Q: The target is an acyl carrier protein from Marinoscillum sp.

Target sequence: MITTAEIESLIKEMISKETGIRLTDMSSQSSFHQLGLDSVNSLFLLGDLEDALNLDIDPLSLYDNPTIESFSAYINDLQNARI

Starting minibinder: NDDDEDEIVFNPDAVATRRRIFSLSKKWVSGAYRRLKRKGKSEAVIEKLDDIIVDPFDDLKSAYEKGKSVKKVERLAGKVIDILLDFVKQN

Here is the predicted structure of the unmutated complex.
Amino acid sequence: MITTAEIESLIKEMISKETGIRLTDMSSQSSFHQLGLDSVNSLFLLGDLEDALNLDIDPLSLYDNPTIESFSAYINDLQNARI
Amino acid sequence: NDDDEDEIVFNPDAVATRRRIFSLSKKWVSGAYRRLKRKGKSEAVIEKLDDIIVDPFDDLKSAYEKGKSVKKVERLAGKVIDILLDFVKQN
């Protein structure tokens, strides 16, 4: 189990790998839309997070929680509910 | 280009990537239906989603089954996801 801050760092790293956006150009308050994530980027981000965290994540939750900080908090809550 | 997207590709990395895209896309489709049902949407709303998603999803499935390029499968998956998101946002 990892902290919300660690989840944020993981998400930023995955976005950087997929899009080339520098880690230093993202903040917790960045929205996925503002970062320019398209549907394919979102598809891989979600799949990679599920694999890394061994979670089953509702794909549409990314759009309910559209910023790095809000989505990370959601994932942390999801992680805690599974324990 | 579109010409590259139609090329048949059988190398192991491309096969695995296409399989992953298709598997994840199926999960997005299922997720959209679950969300609408969880929100208590009528059968009429569910049927509207069926009407708009069947052809784009069949295109994706066909490209996947025929071993089309990763680029083509990605583009078709993106279309499916865009339709799902637009529909869920409106319903």

A: Every structure and binding effect here is a computer prediction, not a measurement.

Q: In the binder's fourth helix, Asp82 hydrogen-bonds to target Ser39 and Leu85 rests against target Leu60. Does D82R/L85I make a better binder?

A: No, a far worse one is predicted. Arg82 only grazes Ser39, and Ile85 lies against target Tyr63 instead. The lost hydrogen bond may matter, but either replacement could be responsible. The starting design remains the reference, the best so far.

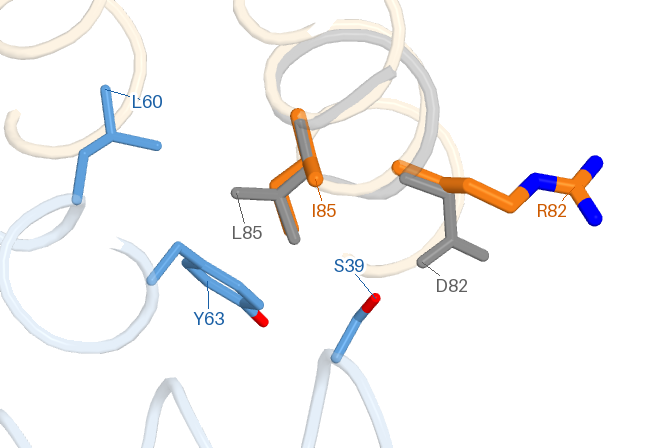
Close-up of D82R/L85I with target Ser39, Leu60 and Tyr63, showing old side chains in gray, new ones in orange and target residues in blue. Here and below, any dashes link polar atoms that lie close in one sampled model; the text follows the consensus of the predictions, so the two can differ.

Q: Is D82S alone, at that same partner of target Ser39, tolerated without loss of affinity?

A: No, predicted affinity falls. Ser82 still hydrogen-bonds to Ser39, so aspartate's charged carboxylate may simply be the stronger partner for that hydroxyl. Asp82 stays.

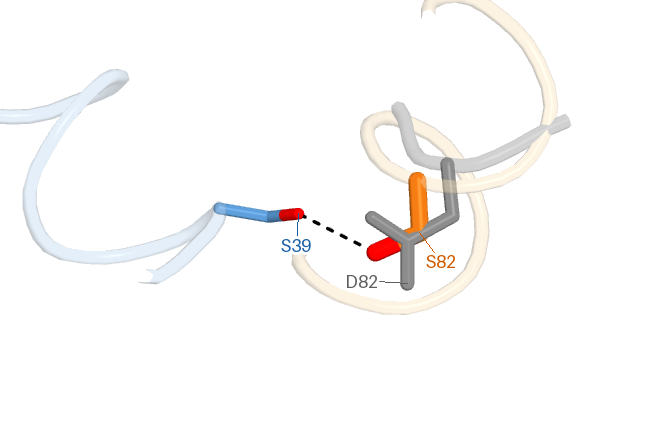
Close-up of D82S with target Ser39.

Q: Binder Thr17, in the second helix, and Tyr64, in the third, have no steady target contact. What is the binding consequence of T17L/Y64K?

A: Enhanced binding is predicted. Leu17 packs against target Phe44, while Lys64 makes no lasting contact. Covering an aromatic ring with a hydrophobic side chain is the likely gain, though the replacements are not separated. This candidate becomes the reference.

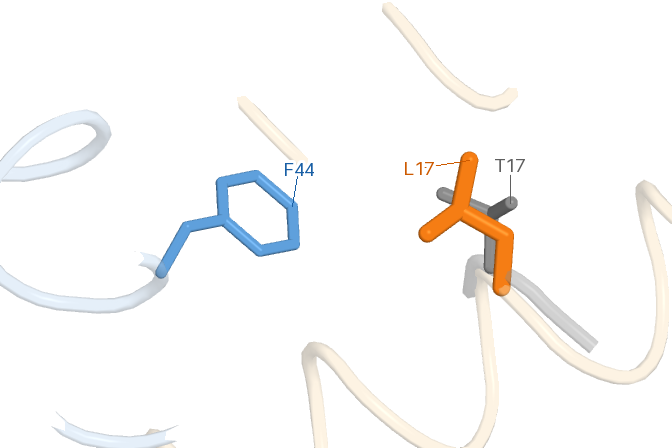
Close-up of T17L with target Phe44.

Q: Binder Asp4, in the first helix, has no regular partner, and Leu85 now just brushes target Ser39 and Leu60. Would D4E/L85V help or hurt?

A: Neither, really, in the prediction. Glu4 finds no partner, Val85 meets target Tyr63, and binder Arg35 gains a hydrogen bond to the Leu60 backbone. These conservative replacements seem to matter little, and the reference stands.

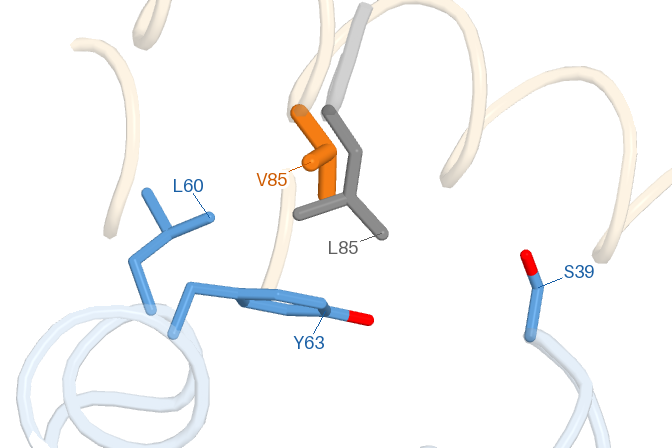
Close-up of L85V with target Ser39, Leu60 and Tyr63.

Q: Leu84, in the binder's fourth helix, has no persistent target contact. Good or bad for binding: L84A?

A: Good, as modelled. Ala84 makes none either, but elsewhere binder Arg20 packs on target Gly47, binder Trp28 hydrogen-bonds to target Tyr63, and binder Arg34 forms a salt bridge with target Asp58. The effect looks indirect, perhaps a resettling of the helices. L84A joins the reference.

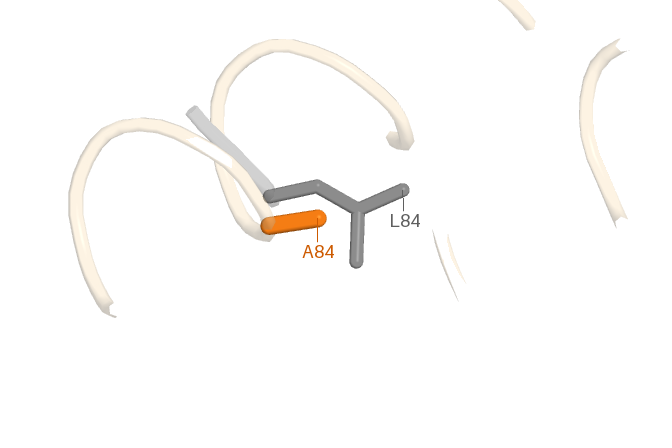
Close-up of L84A, with no target residue near enough to be drawn.

Q: In the second helix, binder Gly31 scarcely reaches target Leu60, and Arg34 pairs with target Asp58. Does G31M/R34K improve the binder?

A: No, predicted binding is much weaker. Met31 presses on target Asp58 and Pro59, and Lys34 loses the salt bridge, although binder Arg35 and Arg38 take up Asp58. Binder Lys27 leaves Pro59, and Trp28 loses its bond to Tyr63. Methionine may crowd this spot, but the lysine could also contribute. Neither is kept.

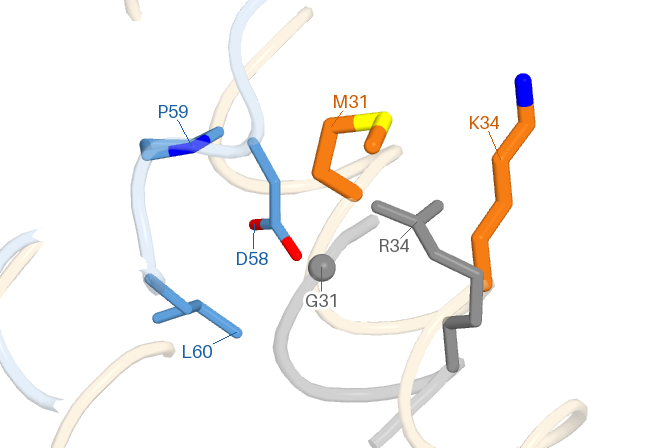
Close-up of G31M/R34K with target Asp58, Pro59 and Leu60.

Q: Is G31A, at that same glycine beside target Leu60, tolerated?

A: Yes, and computed affinity even improves. Ala31 nestles against target Pro59 and Leu60. Its methyl group probably fills a small hydrophobic gap, and alanine also favors a helix more than glycine does. This is the new reference.

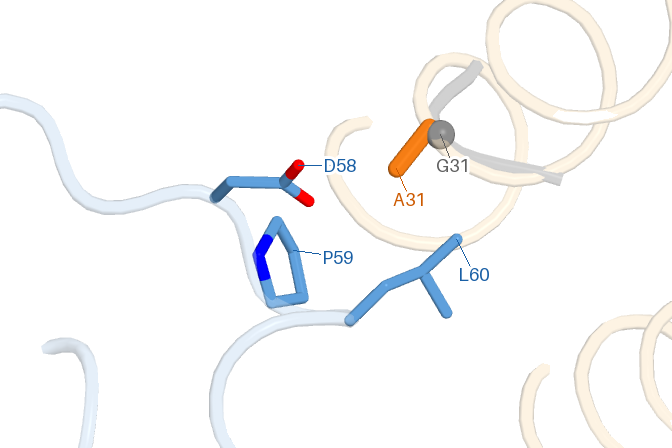
Close-up of G31A with target Asp58, Pro59 and Leu60.

Q: Also in the second helix, binder Leu24 covers target Leu43 and Gly47, while Lys27 forms salt bridges with target Glu50 and Asp56 and leans on Pro59. How does L24F/K27R affect binding?

A: Sharply reduced binding is predicted. Phe24 adds contact with target Phe44. Arg27 keeps the salt bridges but trades Pro59 for a hydrogen bond to the target's Ile57 backbone, and binder Arg20 stops packing on Gly47. The larger side chains may disturb a close fit, so both are dropped.

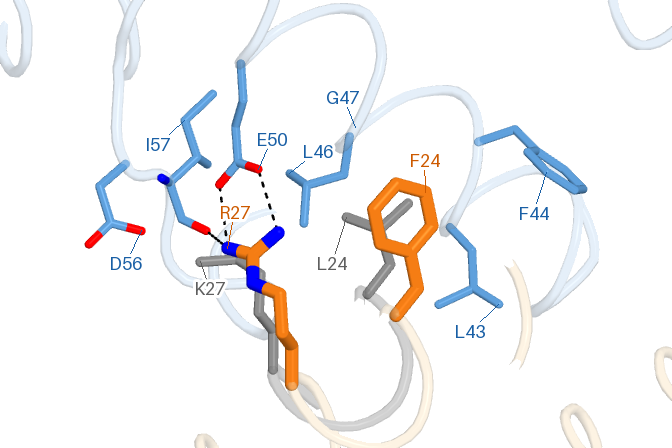
Close-up of L24F/K27R with target Leu43, Phe44, Leu46, Gly47, Glu50, Asp56 and Ile57.

Q: Ala32, in the binder's second helix, lightly touches target Leu60. Would A32M help or hurt the interaction?

A: It is expected to hurt. Met32 does pack against Leu60, so the contacts don't explain the loss. Ala32 remains.

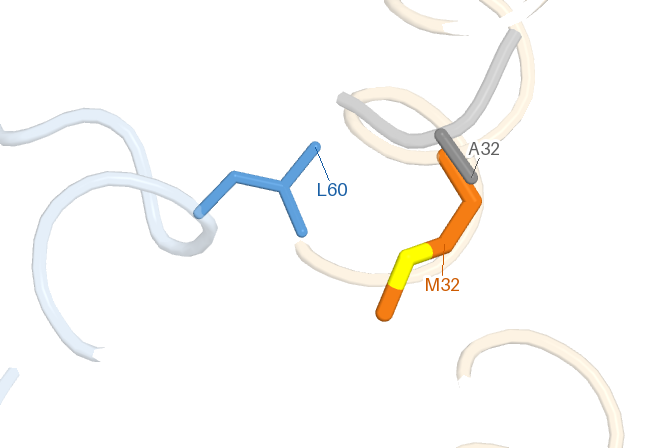
Close-up of A32M with target Leu60.

Q: Binder Trp28, midway along that helix, sits against target Ser42, Leu43, Leu46 and Pro59. Is W28M good or bad for binding?

A: Bad, by the prediction. Met28 keeps Leu43 and Pro59 and reaches Leu60, but gives up Ser42 and Leu46. Nearby contacts shift too, with binder Leu24 moving from target Gly47 to Phe44. A slender chain probably cannot fill the space of the broad indole ring. Trp28 stays.

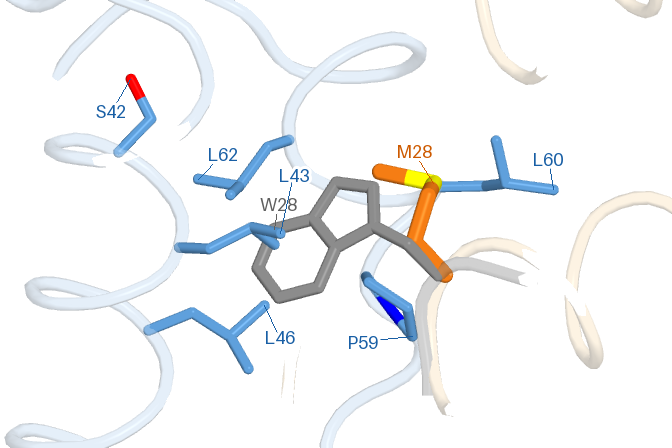
Close-up of W28M with target Ser42, Leu43, Leu46, Pro59, Leu60 and Leu62.

Q: Further along, binder Arg35 lies on target Leu60 and forms a salt bridge with Asp64. Does W28Y/R35Y, replacing it along with that tryptophan, make a better binder?

A: No, a worse one in the model. Tyr28 packs on target Leu43, Leu46 and Pro59 and hydrogen-bonds to the backbone of Ser42 and Leu43. Tyr35 keeps Leu60 but loses the salt bridge. The smaller ring at 28, the missing charge at 35, or both may be responsible. The reference holds.

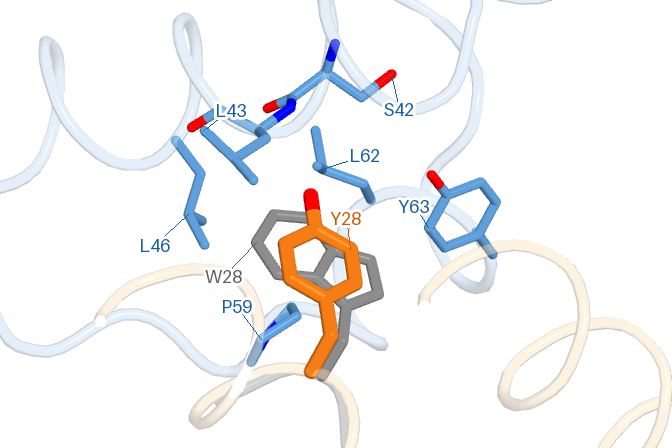
Close-up of W28Y with target Ser42, Leu43, Leu46, Pro59, Leu62 and Tyr63.

Q: Binder Leu17 rests on target Phe44, and Arg35 on target Leu60 and Asp64. Is L17Y/R35P tolerated without loss of affinity?

A: No, much of the predicted affinity is lost. Tyr17 still meets Phe44 and Pro35 meets Leu60, but the Asp64 salt bridge is gone. Proline also tends to break helices, though the tyrosine may share the blame. Neither carries forward.

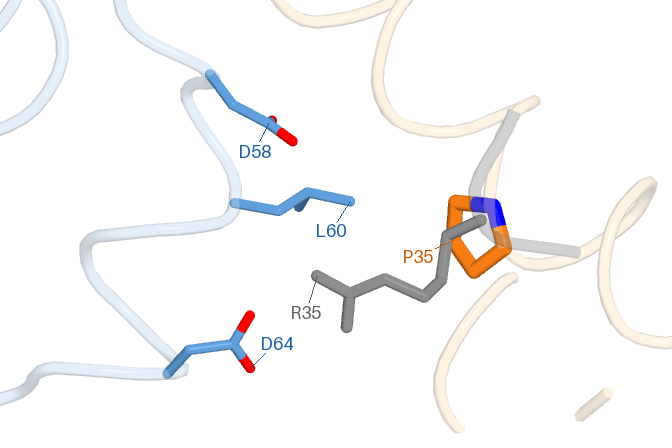
Close-up of R35P with target Asp58, Leu60 and Asp64.

Q: Binder Ala31 contacts target Pro59 and Leu60, and Glu74, in the fourth helix, contacts target Val40. What does A31S/E74Q do to binding?

A: Predicted binding is essentially unaltered. Ser31 keeps Leu60 and exchanges Pro59 for a hydrogen bond to target Asp58, while Gln74 touches Val40 and Phe44. Both are close in size to the residues they replace, which may explain the tolerance. The reference is unchanged.

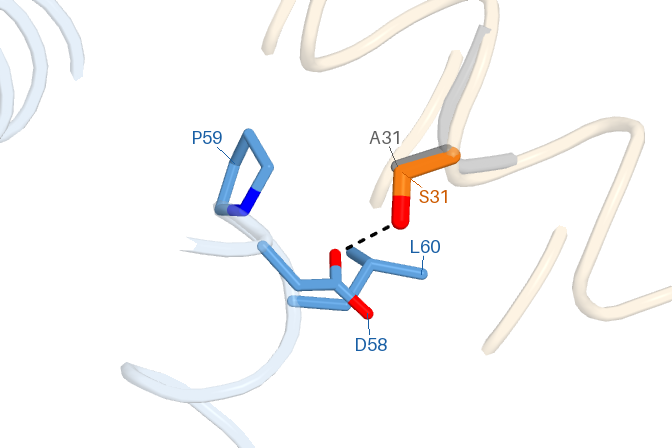
Close-up of A31S with target Asp58, Pro59 and Leu60.

Q: Binder Leu17 and Ile21, a helical turn apart, both pack against target Phe44. Would L17Y/I21V help or hurt?

A: It is predicted to hurt badly. Both new residues still touch Phe44, so the contacts give no clear reason. Tyr17 appears in both this loss and the one with R35P, which makes it suspect, but the shorter Val21 may also cover the ring less well. Neither is adopted.

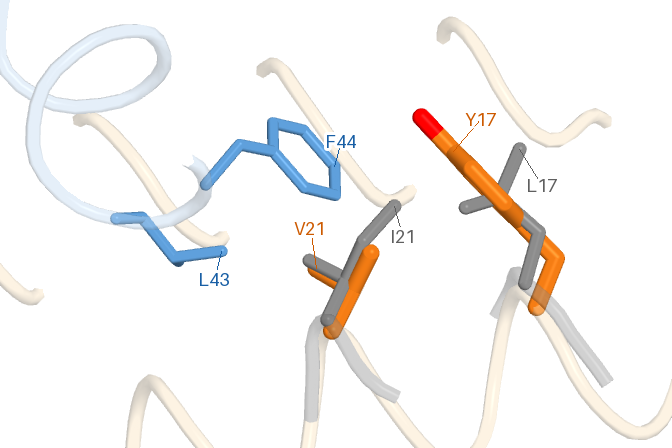
Close-up of L17Y/I21V with target Leu43 and Phe44.

Q: Ile81, in the binder's fourth helix, lies against target Ser39 and Leu43. Good or bad for binding: I81F?

A: Very bad, as computed. Phe81 extends to target Ser42 and Tyr63, while binder Trp28 loses Ser42 and Leu43 and picks up Leu60. The new ring apparently displaces the tryptophan, so a broader contact costs a neighbor its fit. Ile81 stays.

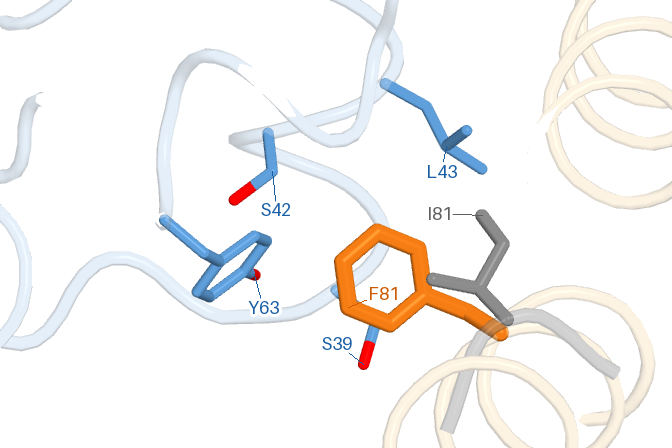
Close-up of I81F with target Ser39, Ser42, Leu43 and Tyr63.

Q: Does R35M alone, at the arginine spanning target Leu60 and Asp64, give a better binder?

A: No, the prediction is far worse. Met35 preserves the Leu60 packing, and binder Trp28 gains target Leu62, but nothing replaces the salt bridge. Tyrosine and proline lose it too, suggesting that the positive charge is what counts here. Arg35 is retained.

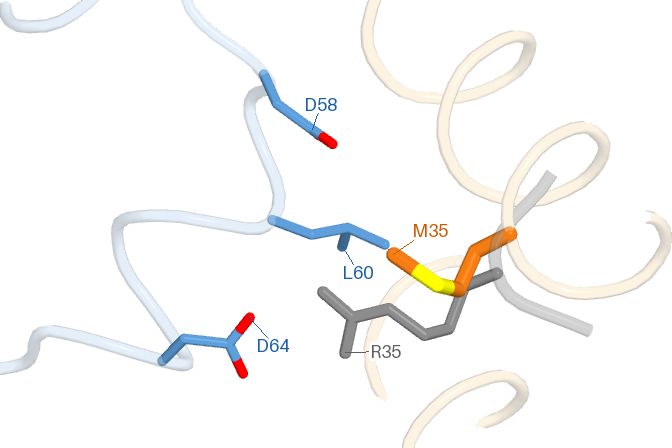
Close-up of R35M with target Asp58, Leu60 and Asp64.

Q: In the second helix, binder Arg20 forms salt bridges with target Asp48 and Asp51, packs on Gly47 and hydrogen-bonds to its backbone. Binder Lys27 engages target Glu50, Asp56 and Pro59. Is R20Y/K27H tolerated?

A: No, modelled affinity drops steeply. Tyr20 keeps the Gly47 contacts, touches target Phe44 and hydrogen-bonds to Asp51. His27 stays on Pro59 and hydrogen-bonds to Glu50, Asp56 and the Ile57 backbone. Neutral hydrogen bonds seem a poor substitute for salt bridges on this acidic surface, though each replacement's share is unknown. The reference stands.

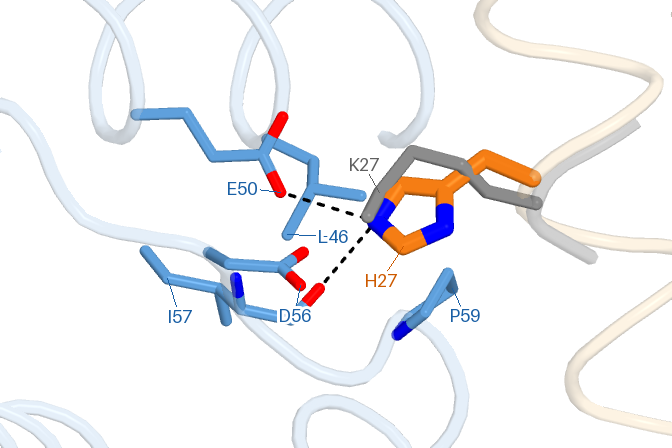
Close-up of K27H with target Leu46, Glu50, Asp56, Ile57 and Pro59.

Q: Binder Arg20 holds target Gly47, Asp48 and Asp51, and Leu85 now rests on target Tyr63. What is the consequence of R20H/L85A?

A: Reduced binding is predicted. His20 loses those contacts and only skims target Phe44, while Ala85 still meets Tyr63. Elsewhere, binder Arg35 gains target Asp58 and binder Val88 reaches target Leu60. The lost salt bridges are the likelier cause, though unproven, and the candidate is set aside.

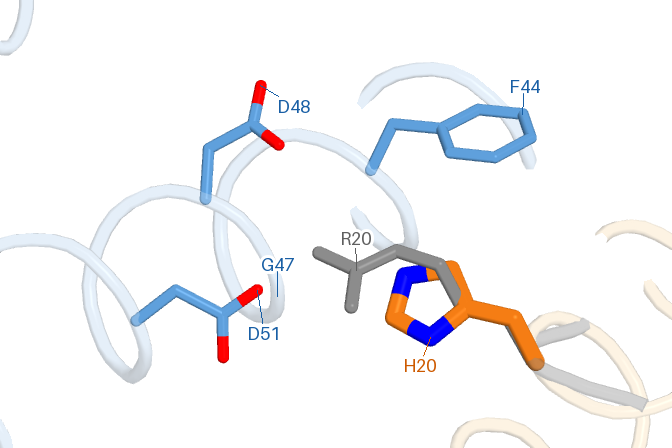
Close-up of R20H with target Phe44, Gly47, Asp48 and Asp51.

Q: Which design is best overall?

A: The one carrying T17L/G31A/Y64K/L84A. It is predicted to bind far better than the start, with a confidently modelled interface.

Final sequence: NDDDEDEIVFNPDAVALRRRIFSLSKKWVSAAYRRLKRKGKSEAVIEKLDDIIVDPFDDLKSAKEKGKSVKKVERLAGKVIDIALDFVKQN

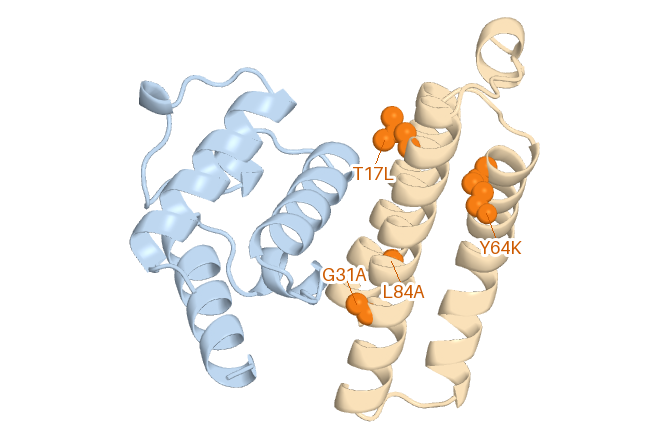
The whole final complex, with the target in pale blue, the binder in pale orange and side chains that differ from the start as orange spheres.

Q: What does this target want from a binder?

A: The predictions favor a helix with closely fitted hydrophobic side chains flanked by positive charges. Binder Leu17 and Ile21 cover target Phe44, Leu24 covers Leu43 and Gly47, and Trp28 spans Ser42, Leu43, Leu46 and Pro59. Position 31 suits a small residue, alanine or perhaps serine, beside target Leu60.

For charge, they favor binder Arg20 at target Asp48 and Asp51, Lys27 at Glu50 and Asp56, Arg34 at Asp58, and especially Arg35 at Asp64. On the binder's fourth helix, they prefer Ile81 and Asp82 by target Ser39, with alanine over leucine at 84.

They argue against neutralizing those basic residues, shrinking Trp28, or adding bulk at 32 and 81, and possibly at 17, 24 and 31. Extra contacts alone do not ensure better predicted binding.